Editing a minibinder against a DUF2808 domain-containing protein

The target was a DUF2808 domain-containing protein from Cyanobacteriota.

Target sequence: MFNQSLVLAVAASGVMALAPQTAAQAQQCTPLEVVSSNQTSITKTVDVPEGLASLLPGVSTNWDTDFVVPSNANFSQYQAHIVSEDGGSNLDIDMYLKYPDQTADRSYTGQSVVLEPGETLLLEGTARSDSDPYQVNLRIGGLEAEGVTYTATVYGCN

Starting binder, 63 residues: QILWGETQKDFDETLKKIDETAKESKTPEELIEKLIKEFGVKDKEELRDNDNVKFILGDLIFN

Computed backbone of the complex, before any changes:
Amino acid sequence: MFNQSLVLAVAASGVMALAPQTAAQAQQCTPLEVVSSNQTSITKTVDVPEGLASLLPGVSTNWDTDFVVPSNANFSQYQAHIVSEDGGSNLDIDMYLKYPDQTADRSYTGQSVVLEPGETLLLEGTARSDSDPYQVNLRIGGLEAEGVTYTATVYGCN
Amino acid sequence: QILWGETQKDFDETLKKIDETAKESKTPEELIEKLIKEFGVKDKEELRDNDNVKFILGDLIFN
Repeated sequence: MFNQSLVLAVAASGVMALAPQTAAQAQQCTPLEVVSSNQTSITKTVDVPEGLASLLPGVSTNWDTDFVVPSNANFSQYQAHIVSEDGGSNLDIDMYLKYPDQTADRSYTGQSVVLEPGETLLLEGTARSDSDPYQVNLRIGGLEAEGVTYTATVYGCN
Repeated sequence: QILWGETQKDFDETLKKIDETAKESKTPEELIEKLIKEFGVKDKEELRDNDNVKFILGDLIFN
């Protein structure tokens, strides 16, 4: 009388209420290591020439950071998380996915970007269907962004 | 899709070129005029189409 009918009712309630299980299988993301480092995040203060007294010849800025993509990862998407604890403005930001054939895709470009204090800026780049990037580059800087301090992490996601 | 090795080299060279020209310029306008000639472009708008220049100069090239 009760046992057979109650079993079916329990199964129905359990299965249909688990639509969030599909949502719980959303992206799984893995932080990437900074090139030549064991760290998975980097904190930088944008270094910009003082006035018109520019960078010395042969000295590059600190605007570029490369992140390692493991060769067997097969990530479909890459996410950059950029945060400034104190905030900042006038950031110029490019994100590149770098491929073994020596090409790259610019997945994001923005000028005069503003970070509110503690705000996380999320950038996304989609991998090519037929190739995997070996590195992600973040270029964060610009002359008007001098002194902005930010922390960046890049994730590979599926 | 771009060639990364050339892009990184081009960025470093552009930054060096802008830096050296800025040392010889007294105003933002003089800097822009010299860069137009140095890059072999016809005006500020064509200079601005260079992605490296756009990134480096920001508001100076847009205003």

All structures and binding outcomes here came from computation, and none was measured.

1. Taken on its own, K54→R appeared to leave predicted binding unchanged. Both side chains lay against target Q111 from binder helix 4, so one long cation seemed to stand in for another. Binder F62 also reached Q111, without evident benefit. The starting design remained the parent sequence, the best so far and the base for the next edit.

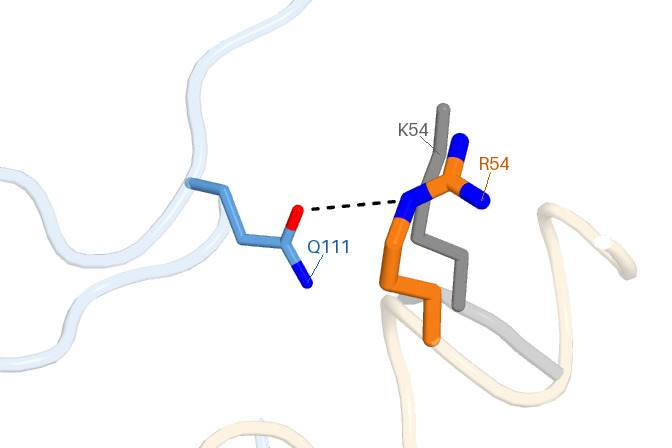
K54→R near target Q111, with the old side chain in gray, the new one in orange and target residues in blue. Only one of the repeated predictions is pictured each time, with dashes for its possible hydrogen bonds; the text counts only contacts that most of the models share.

2. The binder with G58→L was expected to bind less avidly than the parent sequence. The loop glycine had only grazed target D92 and E144, and with leucine the complex could not be modelled reliably. The loop may have needed glycine's small size or backbone freedom, and G58 stayed.

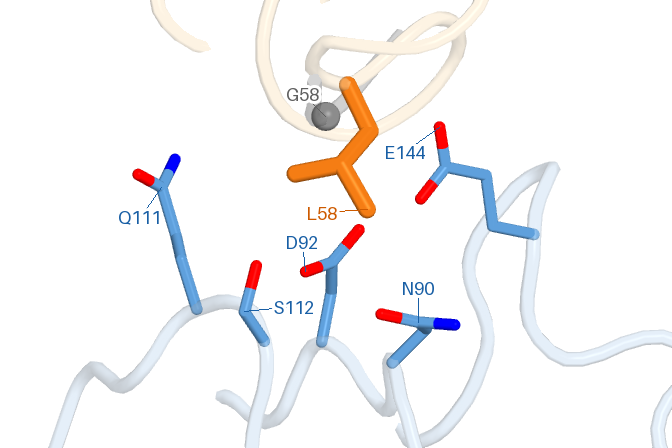
G58→L with target N90, D92, Q111, S112 and E144.

3. Under K26→A, the predicted interaction was essentially unaffected. Neither residue made lasting contact with the target from this binder loop, which probably explained the indifference. The edit was not kept.

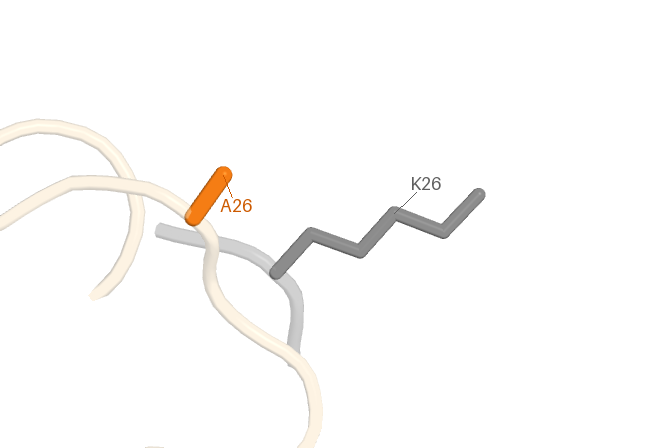
K26→A, with no target residue close enough to draw.

4. Following T7→Y, the binder was predicted to bind far more strongly. Threonine in helix 1 had made no stable contact, whereas tyrosine leaned against target Y96 and hydrogen-bonded to it. The longer side chain apparently bridged a gap to the target's strand surface, offering both a ring and a hydroxyl. This became the parent sequence.

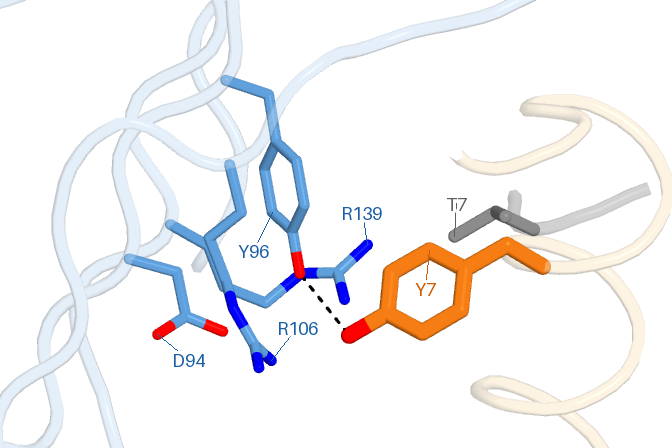
T7→Y with target D94, Y96, R106 and R139.

5. Bearing W4→N, the binder bound less strongly in the model. The helix 1 tryptophan had covered target Y96, K98, A104 and N137 and made a backbone hydrogen bond to Q102, while asparagine merely brushed Q102. The binder's backbone bonds to target Q102 and A104 shifted along to G5 and L3, and its Y7 lost the hydrogen bond to Y96. The large ring probably held this end in register, and it was retained.

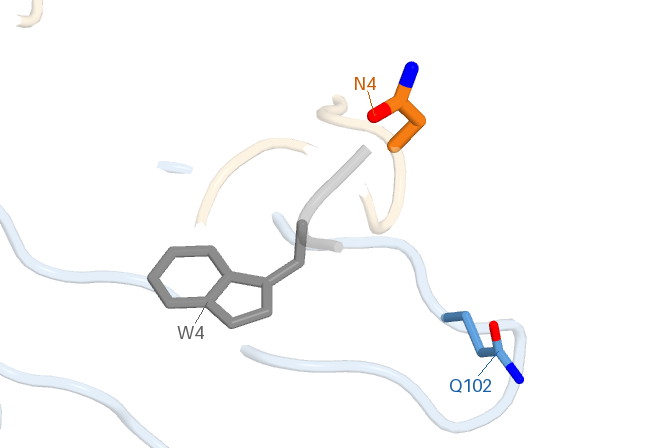
W4→N near target Q102, with the old binder laid onto the new pose.

6. For F55→L, the predicted change in binding was a large decrease. From helix 4, phenylalanine had nestled among target W63, D92, I93, D94, R139, I140 and G141. The leucine variant gave no trustworthy complex and was dropped. Hydrophobicity alone seemed insufficient at a site that suited a flat ring.

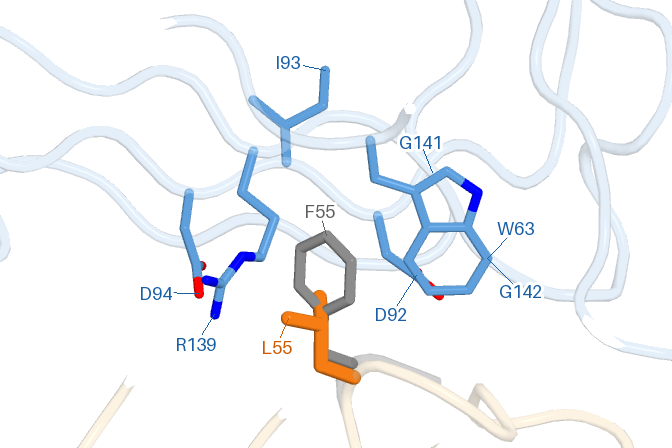
F55→L with target W63, D92, I93, D94, R139, G141 and G142.

7. By itself, L15→S appeared neutral for predicted binding. Leucine in helix 1 had touched target P49, T61 and W63, and serine kept only a glancing contact with T61. Those leucine contacts apparently added little, and the parent sequence stood.

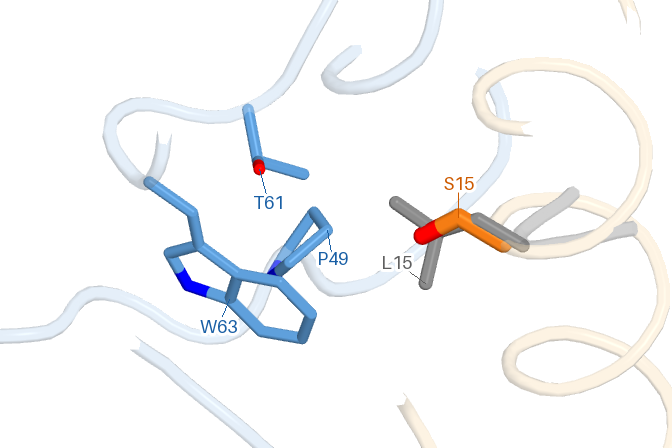
L15→S with target P49, T61 and W63.

8. With K16→E, the binder was expected to bind less avidly than the parent sequence. The helix 1 lysine had only skimmed target S54, and glutamate made no persistent contact. Elsewhere, binder D19 met target G51, and binder L60 gained a backbone hydrogen bond to target E144. These contacts did not explain the decline, though extra negative charge may have suited this acidic target poorly. K16 was kept.

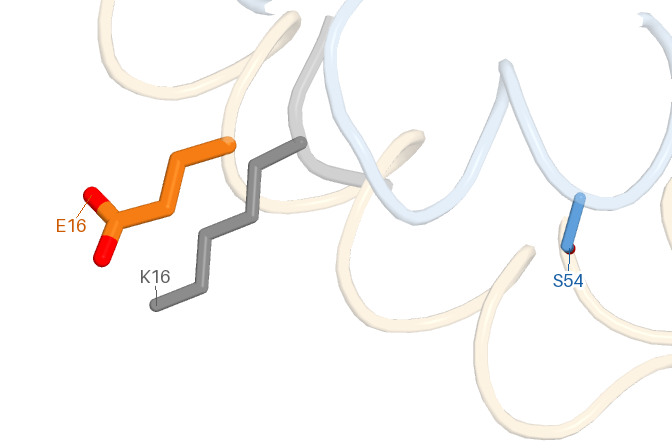
K16→E near target S54.

9. Under F11→N, the modelled interaction was disfavored. The helix 1 phenylalanine had rested against target W63 and R139. Asparagine still touched R139 and hydrogen-bonded to it, but no longer reached W63. Binder Y7 also gained a hydrogen bond to R139, while binder Q8 lost one, and binder D59 lost its bond to target S112. The new polar contacts apparently could not replace the ring, so F11 stayed.

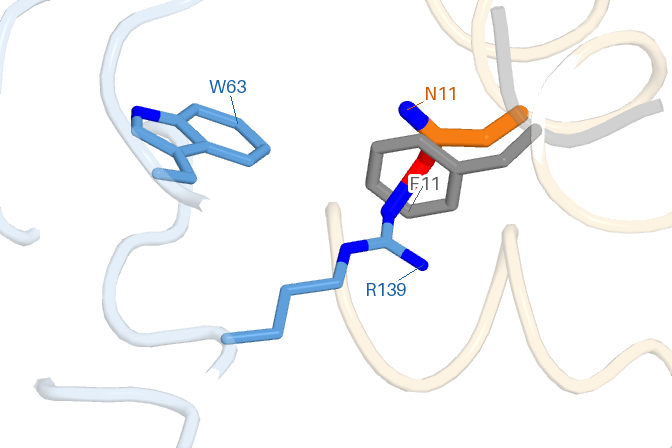
F11→N with target W63 and R139.

10. After F55→Y, predicted binding was weaker. Tyrosine stayed against target W63, D92, D94 and R139 and hydrogen-bonded to the backbone of D92, R139 and G141, but lost the packing with I93, I140 and G141. Burying a hydroxyl in a snug site may have cost more than those bonds repaid. Together with the leucine result, this suggested a close fit to phenylalanine, which was retained.

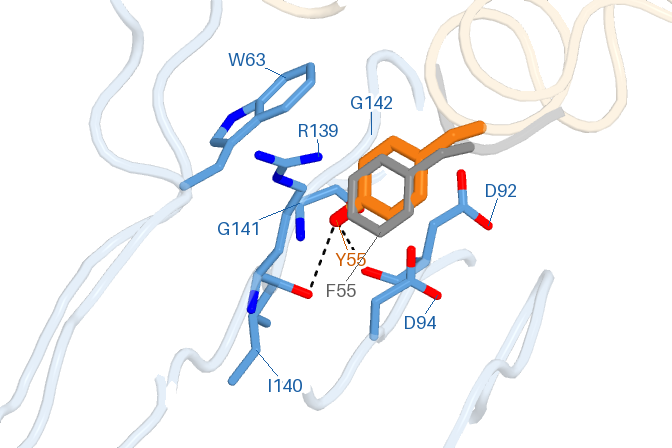
F55→Y with target W63, D92, D94, R139, I140, G141 and G142.

11. Carrying D19→Q, the binder was predicted to bind more strongly. Aspartate in helix 1 had touched target P49 and hydrogen-bonded to the backbone of G51, whereas glutamine bonded to the backbone of P49. Binder E20 gained contact with target L55, and binder L15 lost its contact with P49. A neutral amide that could donate a hydrogen bond plausibly suited this loop, which carried the acidic E50. The edit joined the parent sequence.

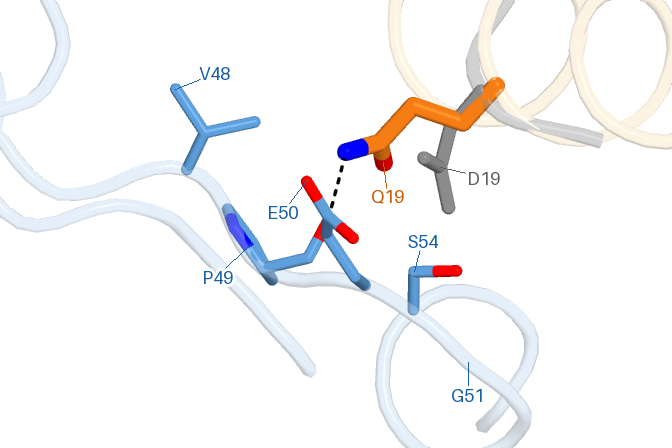
D19→Q with target V48, P49, E50, G51 and S54.

12. The computed effect of L15→Y was an increase in binding. Tyrosine preserved leucine's contacts with target T61 and W63 and added a hydrogen bond to the backbone of P49. Binder I56 also came against target W63, while binder I2 lost its packing with target A104. Since serine had been neutral here, the gain probably came from a ring long enough to deliver its hydroxyl to the loop. Y15 was carried forward.

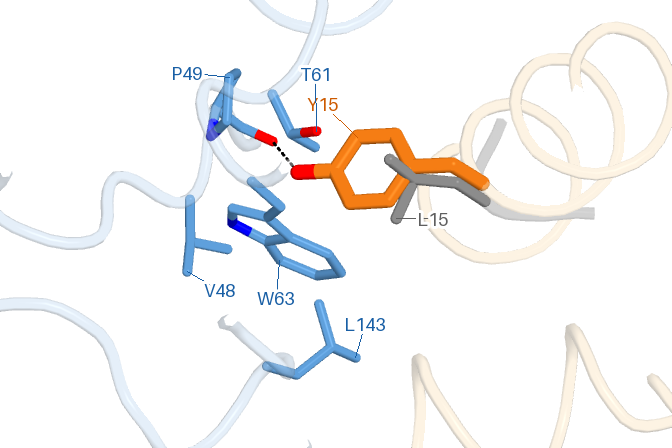
L15→Y with target V48, P49, T61, W63 and L143.

13. Taken alone, F11→L appeared to disfavor predicted binding heavily. The model found no dependable placement for this variant, whereas phenylalanine had sat against target W63 and R139. Both a polar and an aliphatic replacement had now fared worse, suggesting that the indole and guanidinium groups there favored an aromatic partner. The edit was discarded.

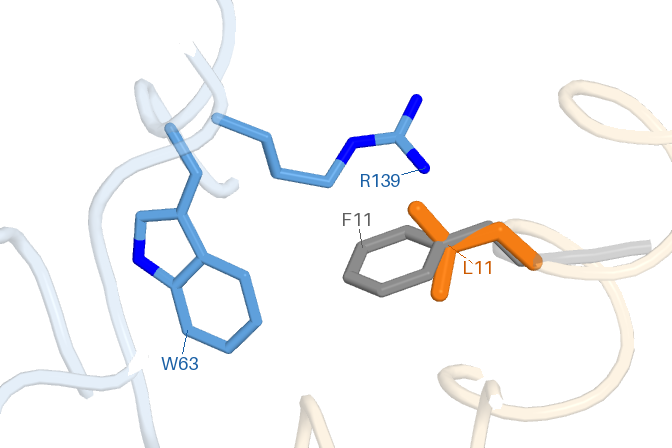
F11→L with target W63 and R139.

14. The binder with Q19→W was expected to bind less avidly than the parent sequence. Tryptophan reached target V48, E50 and L143 but gave up the hydrogen bond to the P49 backbone, and binder I56 lost contact with target W63. A well-placed amide seemed to be worth more here than bulk, so Q19 stayed.

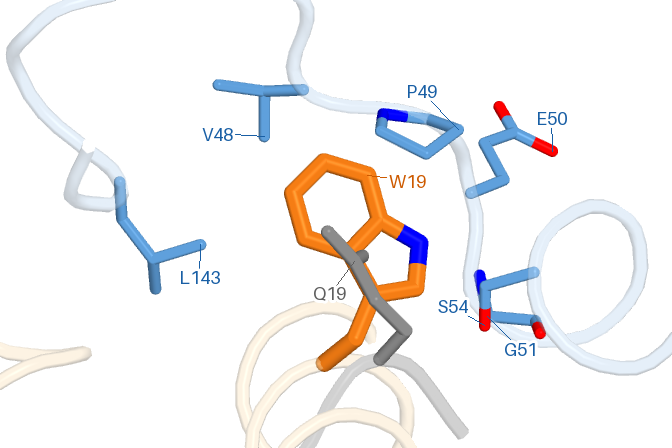
Q19→W with target V48, P49, E50, G51, S54 and L143.

15. Under L3→F, N52→H, K54→R and I61→F together, the predicted interaction was favored. In the binder's opening loop, F3 settled against target T103, which leucine had only brushed. In helix 4, R54 kept the contact with target Q111 and added a hydrogen bond to T109, despite nearing the similarly charged R106. Binder position 52 still only grazed target R139, and loop position 61 still had no lasting contact. No single edit could be credited, and K54→R alone had been neutral in an earlier parent sequence. All four were carried forward.

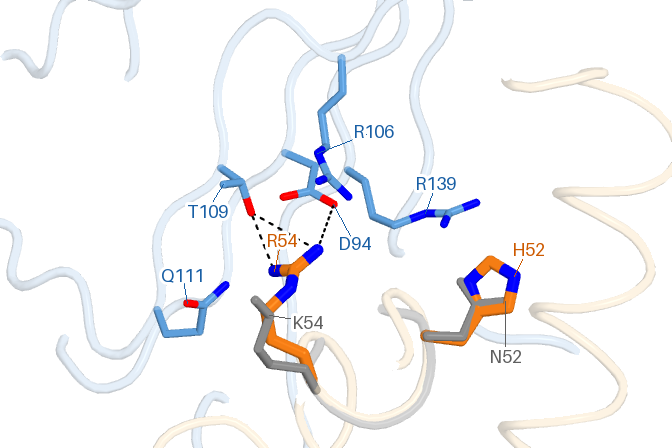
K54→R and N52→H with target D94, R106, T109, Q111 and R139.

16. Following W4→T, the binder was predicted to bind far more weakly. No reliable complex emerged once the tryptophan spanning target Y96, K98, A104 and N137 was gone. As with asparagine, a small polar side chain presumably could not cover that patch. The parent sequence was unchanged.

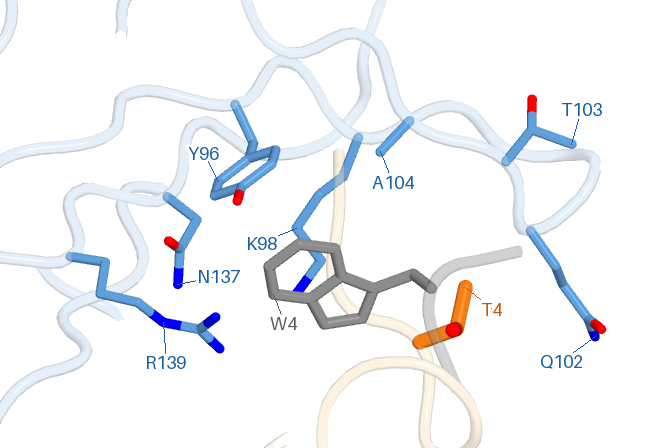
W4→T with target Y96, K98, Q102, T103, A104, N137 and R139, the variant laid onto the earlier design's pose.

17. Bearing R48→N, the binder bound with about the same predicted strength. Arginine in helix 3 had made only fleeting contact with target Q111, and asparagine made none that lasted. The position seemed peripheral, and the edit was not adopted.

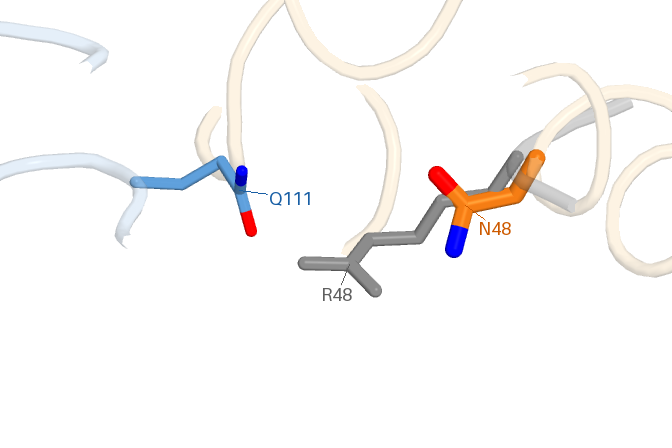
R48→N near target Q111.

18. For F3→K, E20→D, R48→L and L60→Y together, the predicted change in binding was a decrease. Binder K3 lost the packing with target T103 and only skimmed Q102. D20 and L48 lost faint contacts with target L55 and Q111 respectively, while Y60, in a loop, lay against target E144 as leucine had. Binder K16 also lost a hydrogen bond to the backbone of target L56, and binder Q19 and I56 lost contact with target E50 and W63. The decline could not be assigned to one edit, and none was kept.

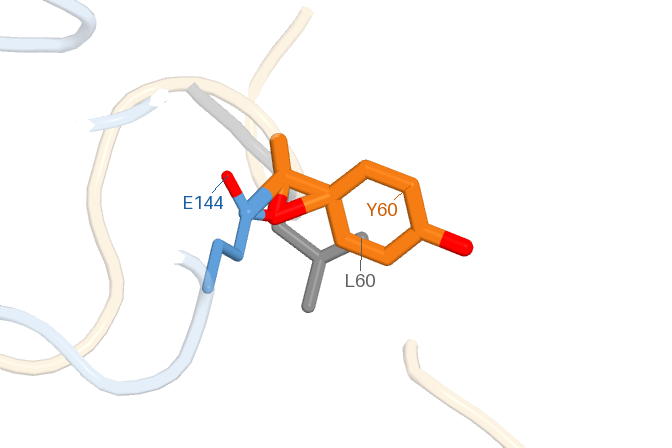
L60→Y near target E144.

The best design overall came from trial 15 and carried L3→F, T7→Y, L15→Y, D19→Q, N52→H, K54→R and I61→F. It was predicted to bind far better than the starting binder, with a confidently modelled interface.

Final sequence: QIFWGEYQKDFDETYKKIQETAKESKTPEELIEKLIKEFGVKDKEELRDNDHVRFILGDLFFN

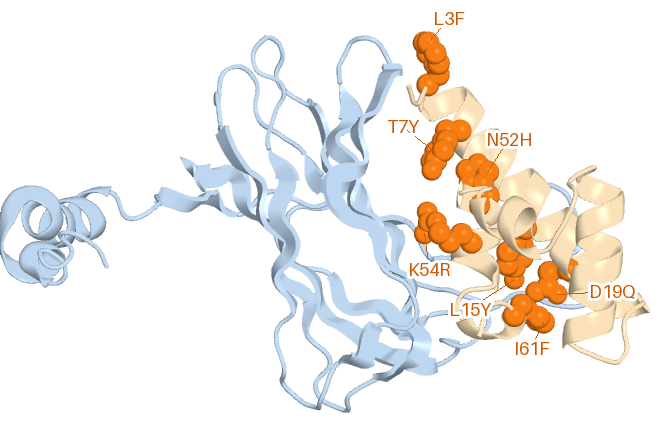
The whole final complex, with the target in pale blue, the binder in pale orange and side chains that differ from the start as orange spheres.

Against this target, the predictions favored an interface carried by aromatic side chains. Binder W4 covered the target patch around Y96, K98, A104 and N137, binder F11 lay against target W63 and R139, and binder F55 filled the site between target W63, D92–D94 and R139–G141. Every replacement tried at those positions lowered predicted binding. The largest gain came from tyrosine at binder position 7, paired with target Y96. Tyrosine at 15 and glutamine at 19 also helped, probably by hydrogen-bonding to the backbone of target P49.

The final model also retained backbone hydrogen bonds from binder I2, W4 and I56 to target A104, Q102 and L143 respectively, and a salt bridge from binder D51 to target R106, though none was tested in isolation. Binder positions 26, 48 and 54 tolerated the single edits tried.

The predictions argued against small polar residues at binder position 4, leucine or asparagine at 11, leucine or tyrosine at 55, leucine in place of G58, glutamate at 16 and tryptophan at 19. They favored new hydrogen bonds that came on top of existing packing, and disfavored those gained at the expense of a well-fitted ring.